# Side-chain replacements in a minibinder against a bacterial NUDIX domain-containing protein

The target was a bacterial NUDIX domain-containing protein.

Target sequence: MTITKESYNNVNFCLKCGNVMLLGDDREGKMRPQCSECGWTFYKNPIPASACIILNDKNELVVIKRKYEPNAGGWALPSGYVEIDQTPAECAVDEMKEETGLDGEVLVQLGYDTEYSPIYEKVISFGFLMKITGGKLQAGDDAVEACYVSFDELPKIVFPSHIKFIGIVKALYSNEND

Starting binder sequence: SVLEEFYKYEEIIEEFVPYAREAKRRGGTESLPKLFLKFLINSKKKAARKLMRFVISIPQEEREEIYEELRRRVQ

Predicted starting complex, target first:
């Protein structure tokens, strides 16, 4: 599915006041849904998400098996969408706990990437290297399974951004066999 | 000691100091520890990967010793 101007087709009524939304020029040459009554303008933006690289003392990676569509049954990093009241780093800590049962903290951001979402069209995913500080690995409500896997035995990861973040961290250990 | 191991990577530390000073000059607000780990993970040097592995493997108290030394060098 691709991003199109038709992404605005479902923005017919103002979320603030309920009046009709019409496409209007935002003064910079873009047509956006605008409320003729209260002035609310709809800006369609990528949805932010955070993903967690979590290693145990054996340098095995936590992966989860997704419960719900899209990609139900596929493997991914623990991850979730950033809420309005949290930073991406805070989201990473919360999602780590919720999806894996592990307590942790952010060591460093690994970067970001964008990817297609059939539901949200575009997601910006921020990757974080985490440190485990407690808890025991247990799949959360939104995961079928959570497990530690070695980098050499990774299942197929369904999100390109997660593959990128894994690759960054895996590279730290690629010459460990010296 | 933690600092004895850290000093084996003097070339990497010497590269980080001007990078950190430039980031501060441009108004950067990241803490020095986070800036340092970001510098290491983006480096192409094998020594930087080794230092990164060392730093992330040790307890918080020992990491803080390294960060205090970095603060002294960046001043």
């Amino acid at each position: 599915m691709t991003i199109t101007k038709e992404s605005y087709n479902n923005v017919n009524f103002c979320l603030k006041c309920g009046n009709v939304m019409l496409l209007g020029d935002d003064r910079e040459g873009k047509m956006r849904p605008q409320c003729s009554e209260c002035g609310w303008t709809f800006y369609k933006n990528p949805i932010p998400a955070s993903a967690c690289i979590i290693l145990n003392d054996k340098n095995e990676l936590v992966v989860i098996k997704r419960k719900y569509e899209p990609n139900a049954g596929g493997w991914a990093l623990p991850s979730g969408y950033v809420e309005i009241d949290q930073t991406p780093a805070e989201c990473a800590v919360d999602e780590m706990k919720e999806e894996t049962g592990l307590d942790g903290e952010v060591l460093v951001q690994l970067g970001y990437d964008t990817e297609y979402s059939p539901i949200y069209e575009k997601v910006i995913s921020f990757g974080f290297l985490m440190k485990i500080t407690g808890g025991k690995l247990q799949a959360g409500d939104d995961a079928v399974e959570a497990c530690y896997v070695s980098f050499d035995e990774l299942p197929k990861i369904v999100f390109p951004s997660h593959i990128k973040f894994i690759g960054i961290v895996k590279a730290l250990y690629s010459n460990e066999n010296d | 000691s933690v600092l004895e191991e850290f000093y084996k990577y003097e070339e990497i530390i010497e590269e980080f100091v001007p990078y950190a000073r430039e980031a501060k000059r441009r108004g950067g607000t990241e803490s020095l520890p986070k800036l340092f780990l970001k510098f290491l993970i983006n480096s192409k040097k094998k020594a930087a990967r080794k230092l990164m592995r060392f730093v992330i493997s040790i307890p918080q108290e020992e990491r803080e010793e390294i960060y205090e030394e970095l603060r002294r060098r960046v001043q």

Every structure and binding outcome described here was computed, not measured.

## R49F

When R49F was introduced into the starting design, the first reference, predicted binding to the target was greatly weakened. R49, in binder helix 3, had rested against target L172, whereas the mutant could not be placed reliably on the target. Phenylalanine generally pairs well with leucine, but a rigid ring may have been a poor substitute for a flexible chain with a charged tip.

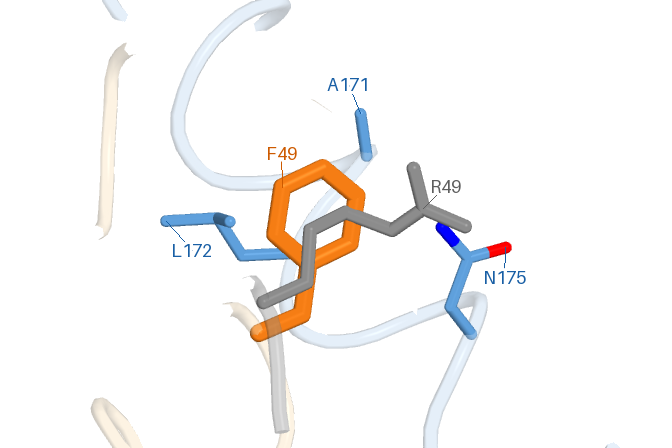
R49F near target A171, L172 and N175, with the old side chain in gray, the new one in orange and target residues in blue. Here and below, any dashes link polar atoms that lie close in one sampled model; a bond that most other predictions lack is treated as absent in the text.

## R49K

The computed binding call for R49K was a gain. Lysine lay against target L172 just as arginine had, so the contacts did not explain the difference. It preserved the positive charge and flexible stem, and its smaller tip may have fitted more easily. This mutant became the reference.

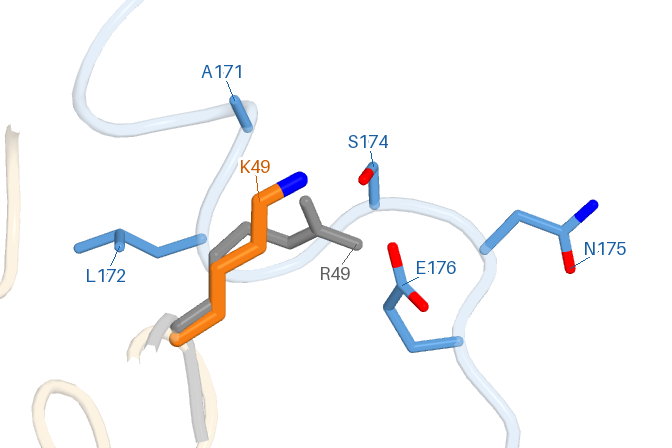
R49K with target A171, L172 and S174 to E176.

## I56E

The I56E mutant's predicted affinity, compared with that of the reference, was far lower. I56, in binder helix 3, had nestled against target strand residues L107 and L129 and made a backbone hydrogen bond to target K131. With glutamate, no dependable binding arrangement emerged, probably because burying a charge among leucines costs favorable interactions with water.

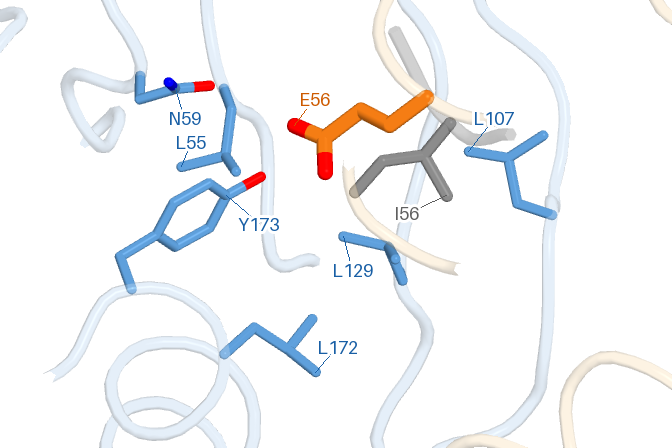
I56E overlaid on the reference pose, near target L107, L129, L172 and Y173.

## R53D

R53D on the binder sent predicted binding sharply down against the reference. R53, in binder helix 3, had leaned on target L172 and Y173 and hydrogen-bonded to the L172 backbone. The mutant's position on the target was uncertain. Aspartate is much shorter and cannot donate a hydrogen bond to a backbone carbonyl, so it probably could fill neither role.

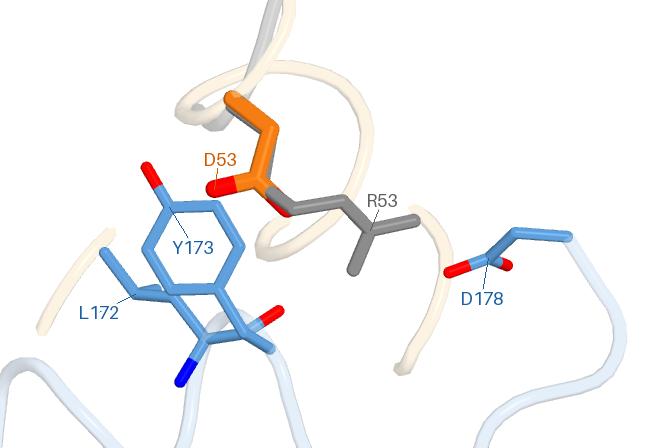
R53D overlaid on the reference pose, beside target L172, Y173 and D178.

## K38M+I56F

When K38M+I56F was introduced into the reference, modelled binding was much weaker. K38, in binder helix 2, had touched target V108, while binder I56 had sat against target L107 and L129. No convincing complex was obtained for the mutant. Phenylalanine may have been too bulky at position 56, but its effect could not be separated from that of K38M.

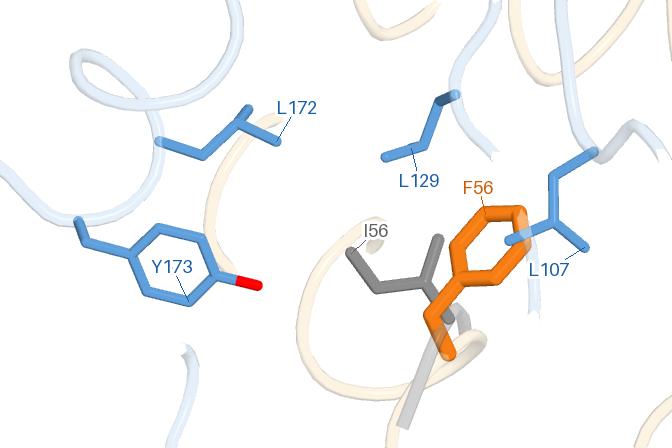
I56F overlaid on the reference pose, among target L107, L129, L172 and Y173.

## K34Q

For K34Q, the predicted result against the target was a gain. K34, in binder helix 2, had only grazed target L107 and V108. Glutamine settled against V108 and hydrogen-bonded to the target backbone at L107 and Q109, while binder K38 gained contact with target Q109. An amide can both donate and accept hydrogen bonds, which plausibly suited the exposed backbone of this strand. The reference now carried K34Q+R49K.

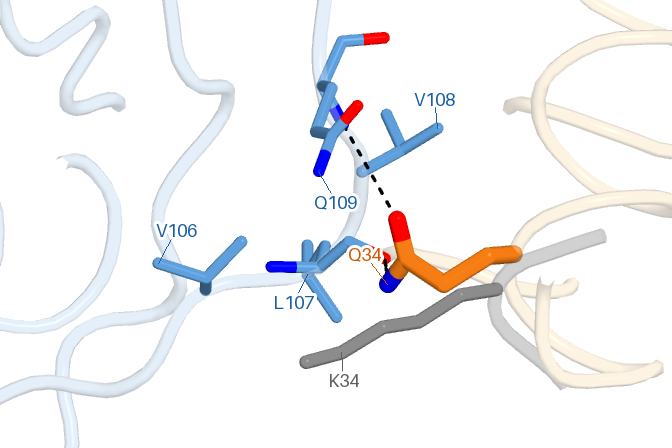
K34Q alongside target V106, L107, V108 and Q109.

## K38L+I58L

The K38L+I58L mutant's computed affinity was higher than that of the reference. In binder helix 2, L38 kept lysine's contact with target V108 but not with Q109. Binder loop residue 58 only brushed target K131, before and after. Elsewhere, binder Q34 gained packing against target Q109 and binder K46 against target D178, while binder I56 lost contact with target L129.

Leucine may have been a better neighbor than lysine for the nonpolar valine, although neither replacement was tried alone. Both were carried into the new reference.

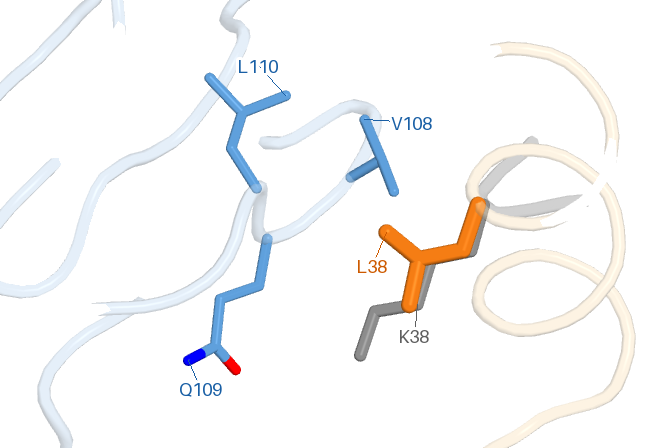
K38L beside target V108, Q109 and L110.

## Q34I

With Q34I on the binder, predicted binding fell far below that of the reference. Binder Q34 had fitted against target V108 and Q109 and hydrogen-bonded to the Q109 backbone; the mutant had no well-defined placement. Isoleucine's branched, nonpolar side chain offered neither glutamine's shape nor its amide, and either difference could have mattered.

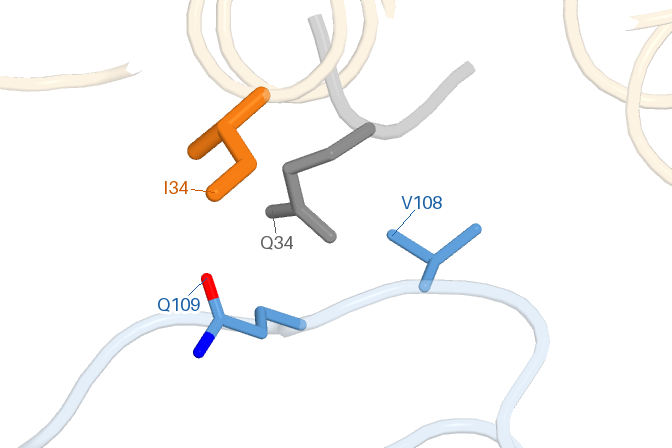
Q34I next to target V108 and Q109.

## K24E+Q60P

When K24E+Q60P was introduced into the reference, predicted binding was severely weakened. Position 24, in binder helix 1, made no lasting target contact with either side chain. Q60, in binder helix 4, had lightly touched target E105, and proline lost even that.

So small a contact change hardly explained the result. Proline might have altered the local backbone, or the charge reversal might have disturbed the binder's electrostatics, but the pair did not distinguish these possibilities.

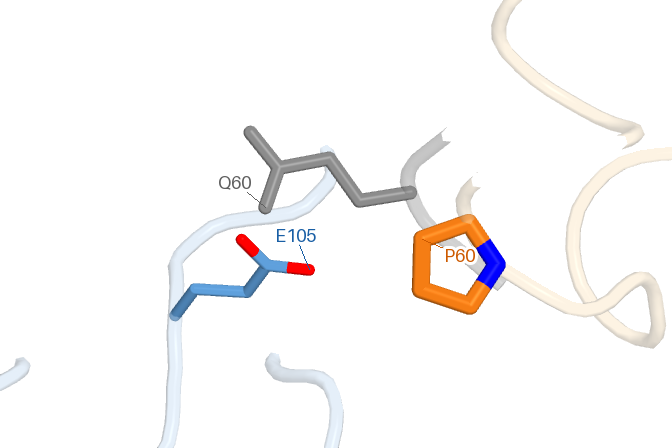
Q60P with target E105.

## Q34E+K46P

The computed call for Q34E+K46P was a loss. Binder E34 only skimmed target V108 and lacked glutamine's hydrogen bond to the target Q109 backbone. In binder helix 3, proline removed the packing and salt bridge between K46 and target D178. Binder I56 regained contact with target L129, but this did not compensate.

Glutamate lacks the amide's hydrogen-bond donor, and proline can disrupt a helix, so either replacement could have contributed.

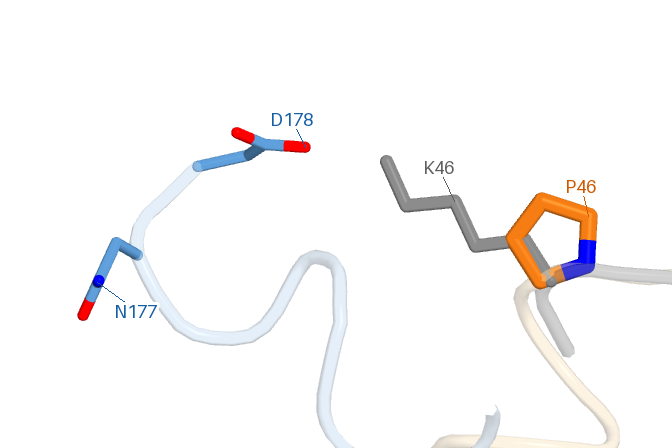
K46P near target N177 and D178.

## R63W

The R63W mutant's expected affinity was far below that of the reference. R63, in binder helix 4, had formed a salt bridge with target E105 and lain against target L107, although it was close to the like-charged target K131. Tryptophan made no persistent target contact.

The effects reached helix 2, where binder Q34 lost its packing with target V108 and Q109 and its hydrogen bond to the latter. Binder L58 gained a backbone hydrogen bond to target K131. Together, these changes suggested that arginine had helped to seat the whole binder.

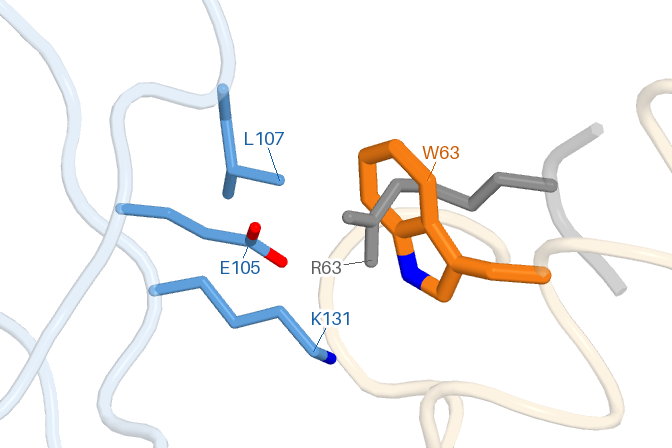
R63W with target E105, L107 and K131.

## R53M+I56F

R53M+I56F on the binder brought modelled binding steeply down from the reference. Binder R53 had contacted target L172 and Y173, hydrogen-bonded to the L172 backbone and, in this reference, formed a salt bridge with target D178. Binder I56 had engaged target L107 and K131.

The mutant yielded no trustworthy bound arrangement. Methionine could not supply arginine's polar interactions, and phenylalanine may have crowded its neighbors, but their separate effects remained unknown.

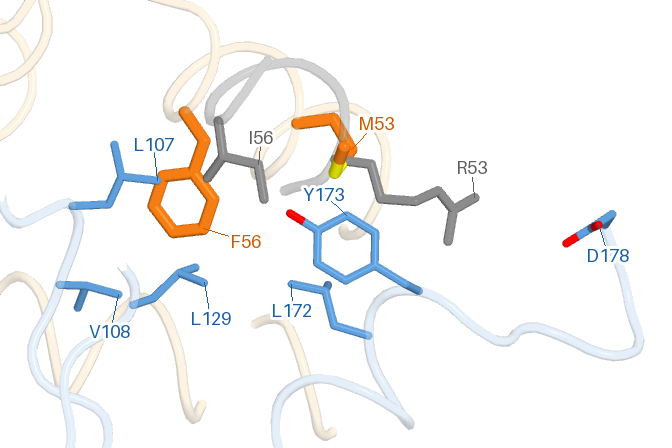
R53M+I56F amid target L107, V108, L129, L172, Y173 and D178.

## I56K

When I56K was introduced into the reference, computed binding was greatly reduced. Isoleucine had met target L107, with a backbone hydrogen bond to target K131, whereas the mutant could not be positioned with any certainty. Lysine thus fared like glutamate, suggesting that this nonpolar patch disfavored a charge of either sign.

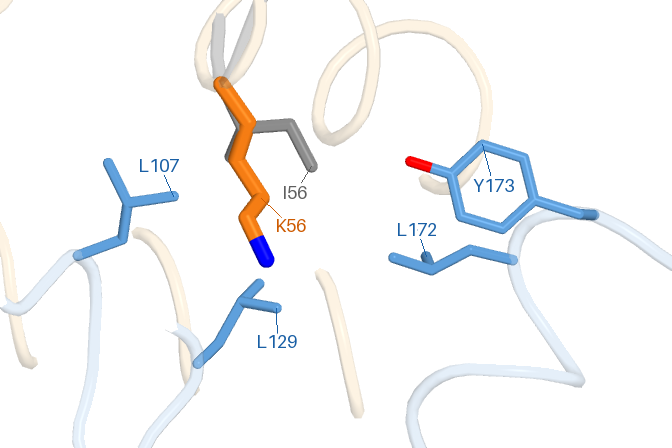
I56K overlaid on the reference pose, near target L107, L129, L172 and Y173.

## Q34T

The predicted verdict on Q34T was a large loss. Threonine made only glancing contact with target V108 and lost glutamine's packing and hydrogen bond at target Q109, although binder I56 recovered contact with target L129. Threonine is polar, but it was probably too short to reach the strand as glutamine had.

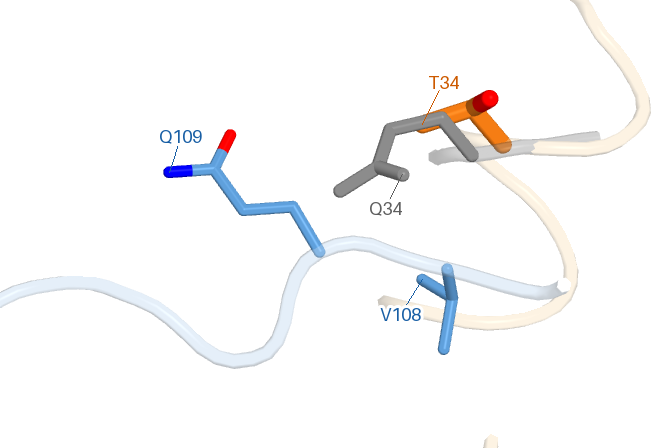
Q34T beside target V108 and Q109.

## Q34Y

The Q34Y mutant's modelled affinity was much lower than that of the reference. Yet tyrosine kept the packing against target V108 and Q109 and the hydrogen bond to the Q109 backbone, and it also hydrogen-bonded to that residue's side chain. The contacts did not explain the loss. Taken with the other mutants at binder position 34, it suggested that glutamine's size and flexibility mattered along with its hydrogen bonding.

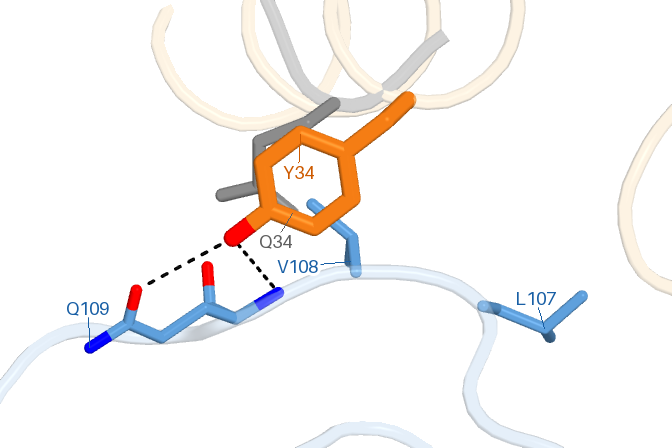
Q34Y alongside target L107, V108 and Q109.

## L37M

With L37M on the binder, predicted binding was down relative to the reference. L37, in binder helix 2, had spanned target L107 and V108, whereas methionine retained only V108. Both side chains are hydrophobic, but leucine's forked end apparently covered this patch better than an unbranched chain. Leucine was kept.

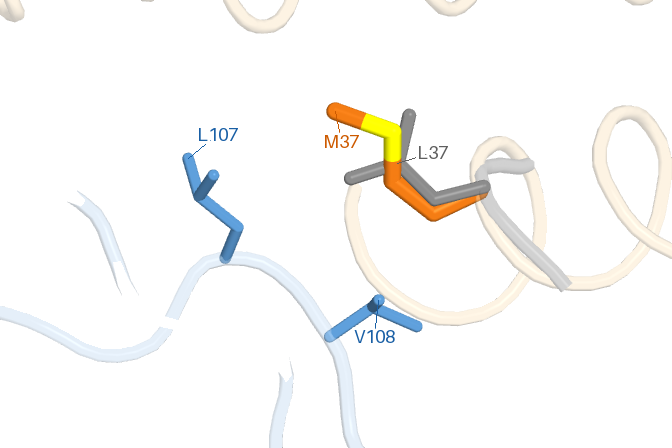
L37M next to target L107 and V108.

## Q60R

When Q60R was introduced into the reference, predicted binding was improved. Q60, in binder helix 4, had scarcely reached target E105, but the longer, positively charged arginine formed a salt bridge with it. That pairing plausibly outweighed the loss of packing between binder K46 and target D178. Q60R was carried forward.

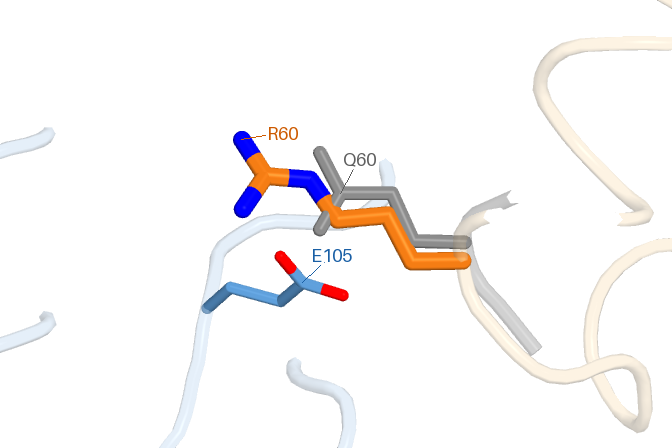
Q60R with target E105.

## The final design

The best design of the series carried K34Q+K38L+R49K+I58L+Q60R. Its predicted binding was far better than that of the starting design, and its interface was modelled with confidence.

Final binder sequence: SVLEEFYKYEEIIEEFVPYAREAKRRGGTESLPQLFLLFLINSKKKAAKKLMRFVISLPREEREEIYEELRRRVQ

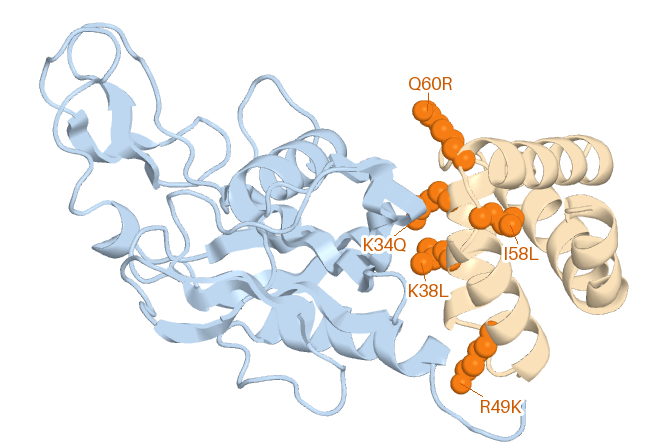
The whole final complex, with the target in pale blue, the binder in pale orange and side chains that differ from the start as orange spheres.

## What this target wanted from a binder

The predictions favored a nonpolar center of aliphatic side chains. Binder L37 and I56 covered the target's strand residues L107, V108 and L129. Binder I41 and M52, which were never varied, met the target helix bearing I168 and L172.

Around that center, the predictions favored long, flexible polar side chains. Binder Q34, K49 and R53 hydrogen-bonded to the target backbone at Q109, A171 and L172, respectively, and binder I56 and S57 made backbone hydrogen bonds to target K131. Binder R60 and R63 supplied positive charge opposite target E105. Leucines at binder positions 38 and 58 were supported only as a pair.

On the binder, the predictions argued against a charge at 56, aspartate at 53, methionine at 37, the aromatic rings tried at 49 and 63, and exchanging Q34 for a β-branched residue or tyrosine. Phenylalanine at 56 and proline at 46 or 60 were also suspect, although they appeared only in double mutants.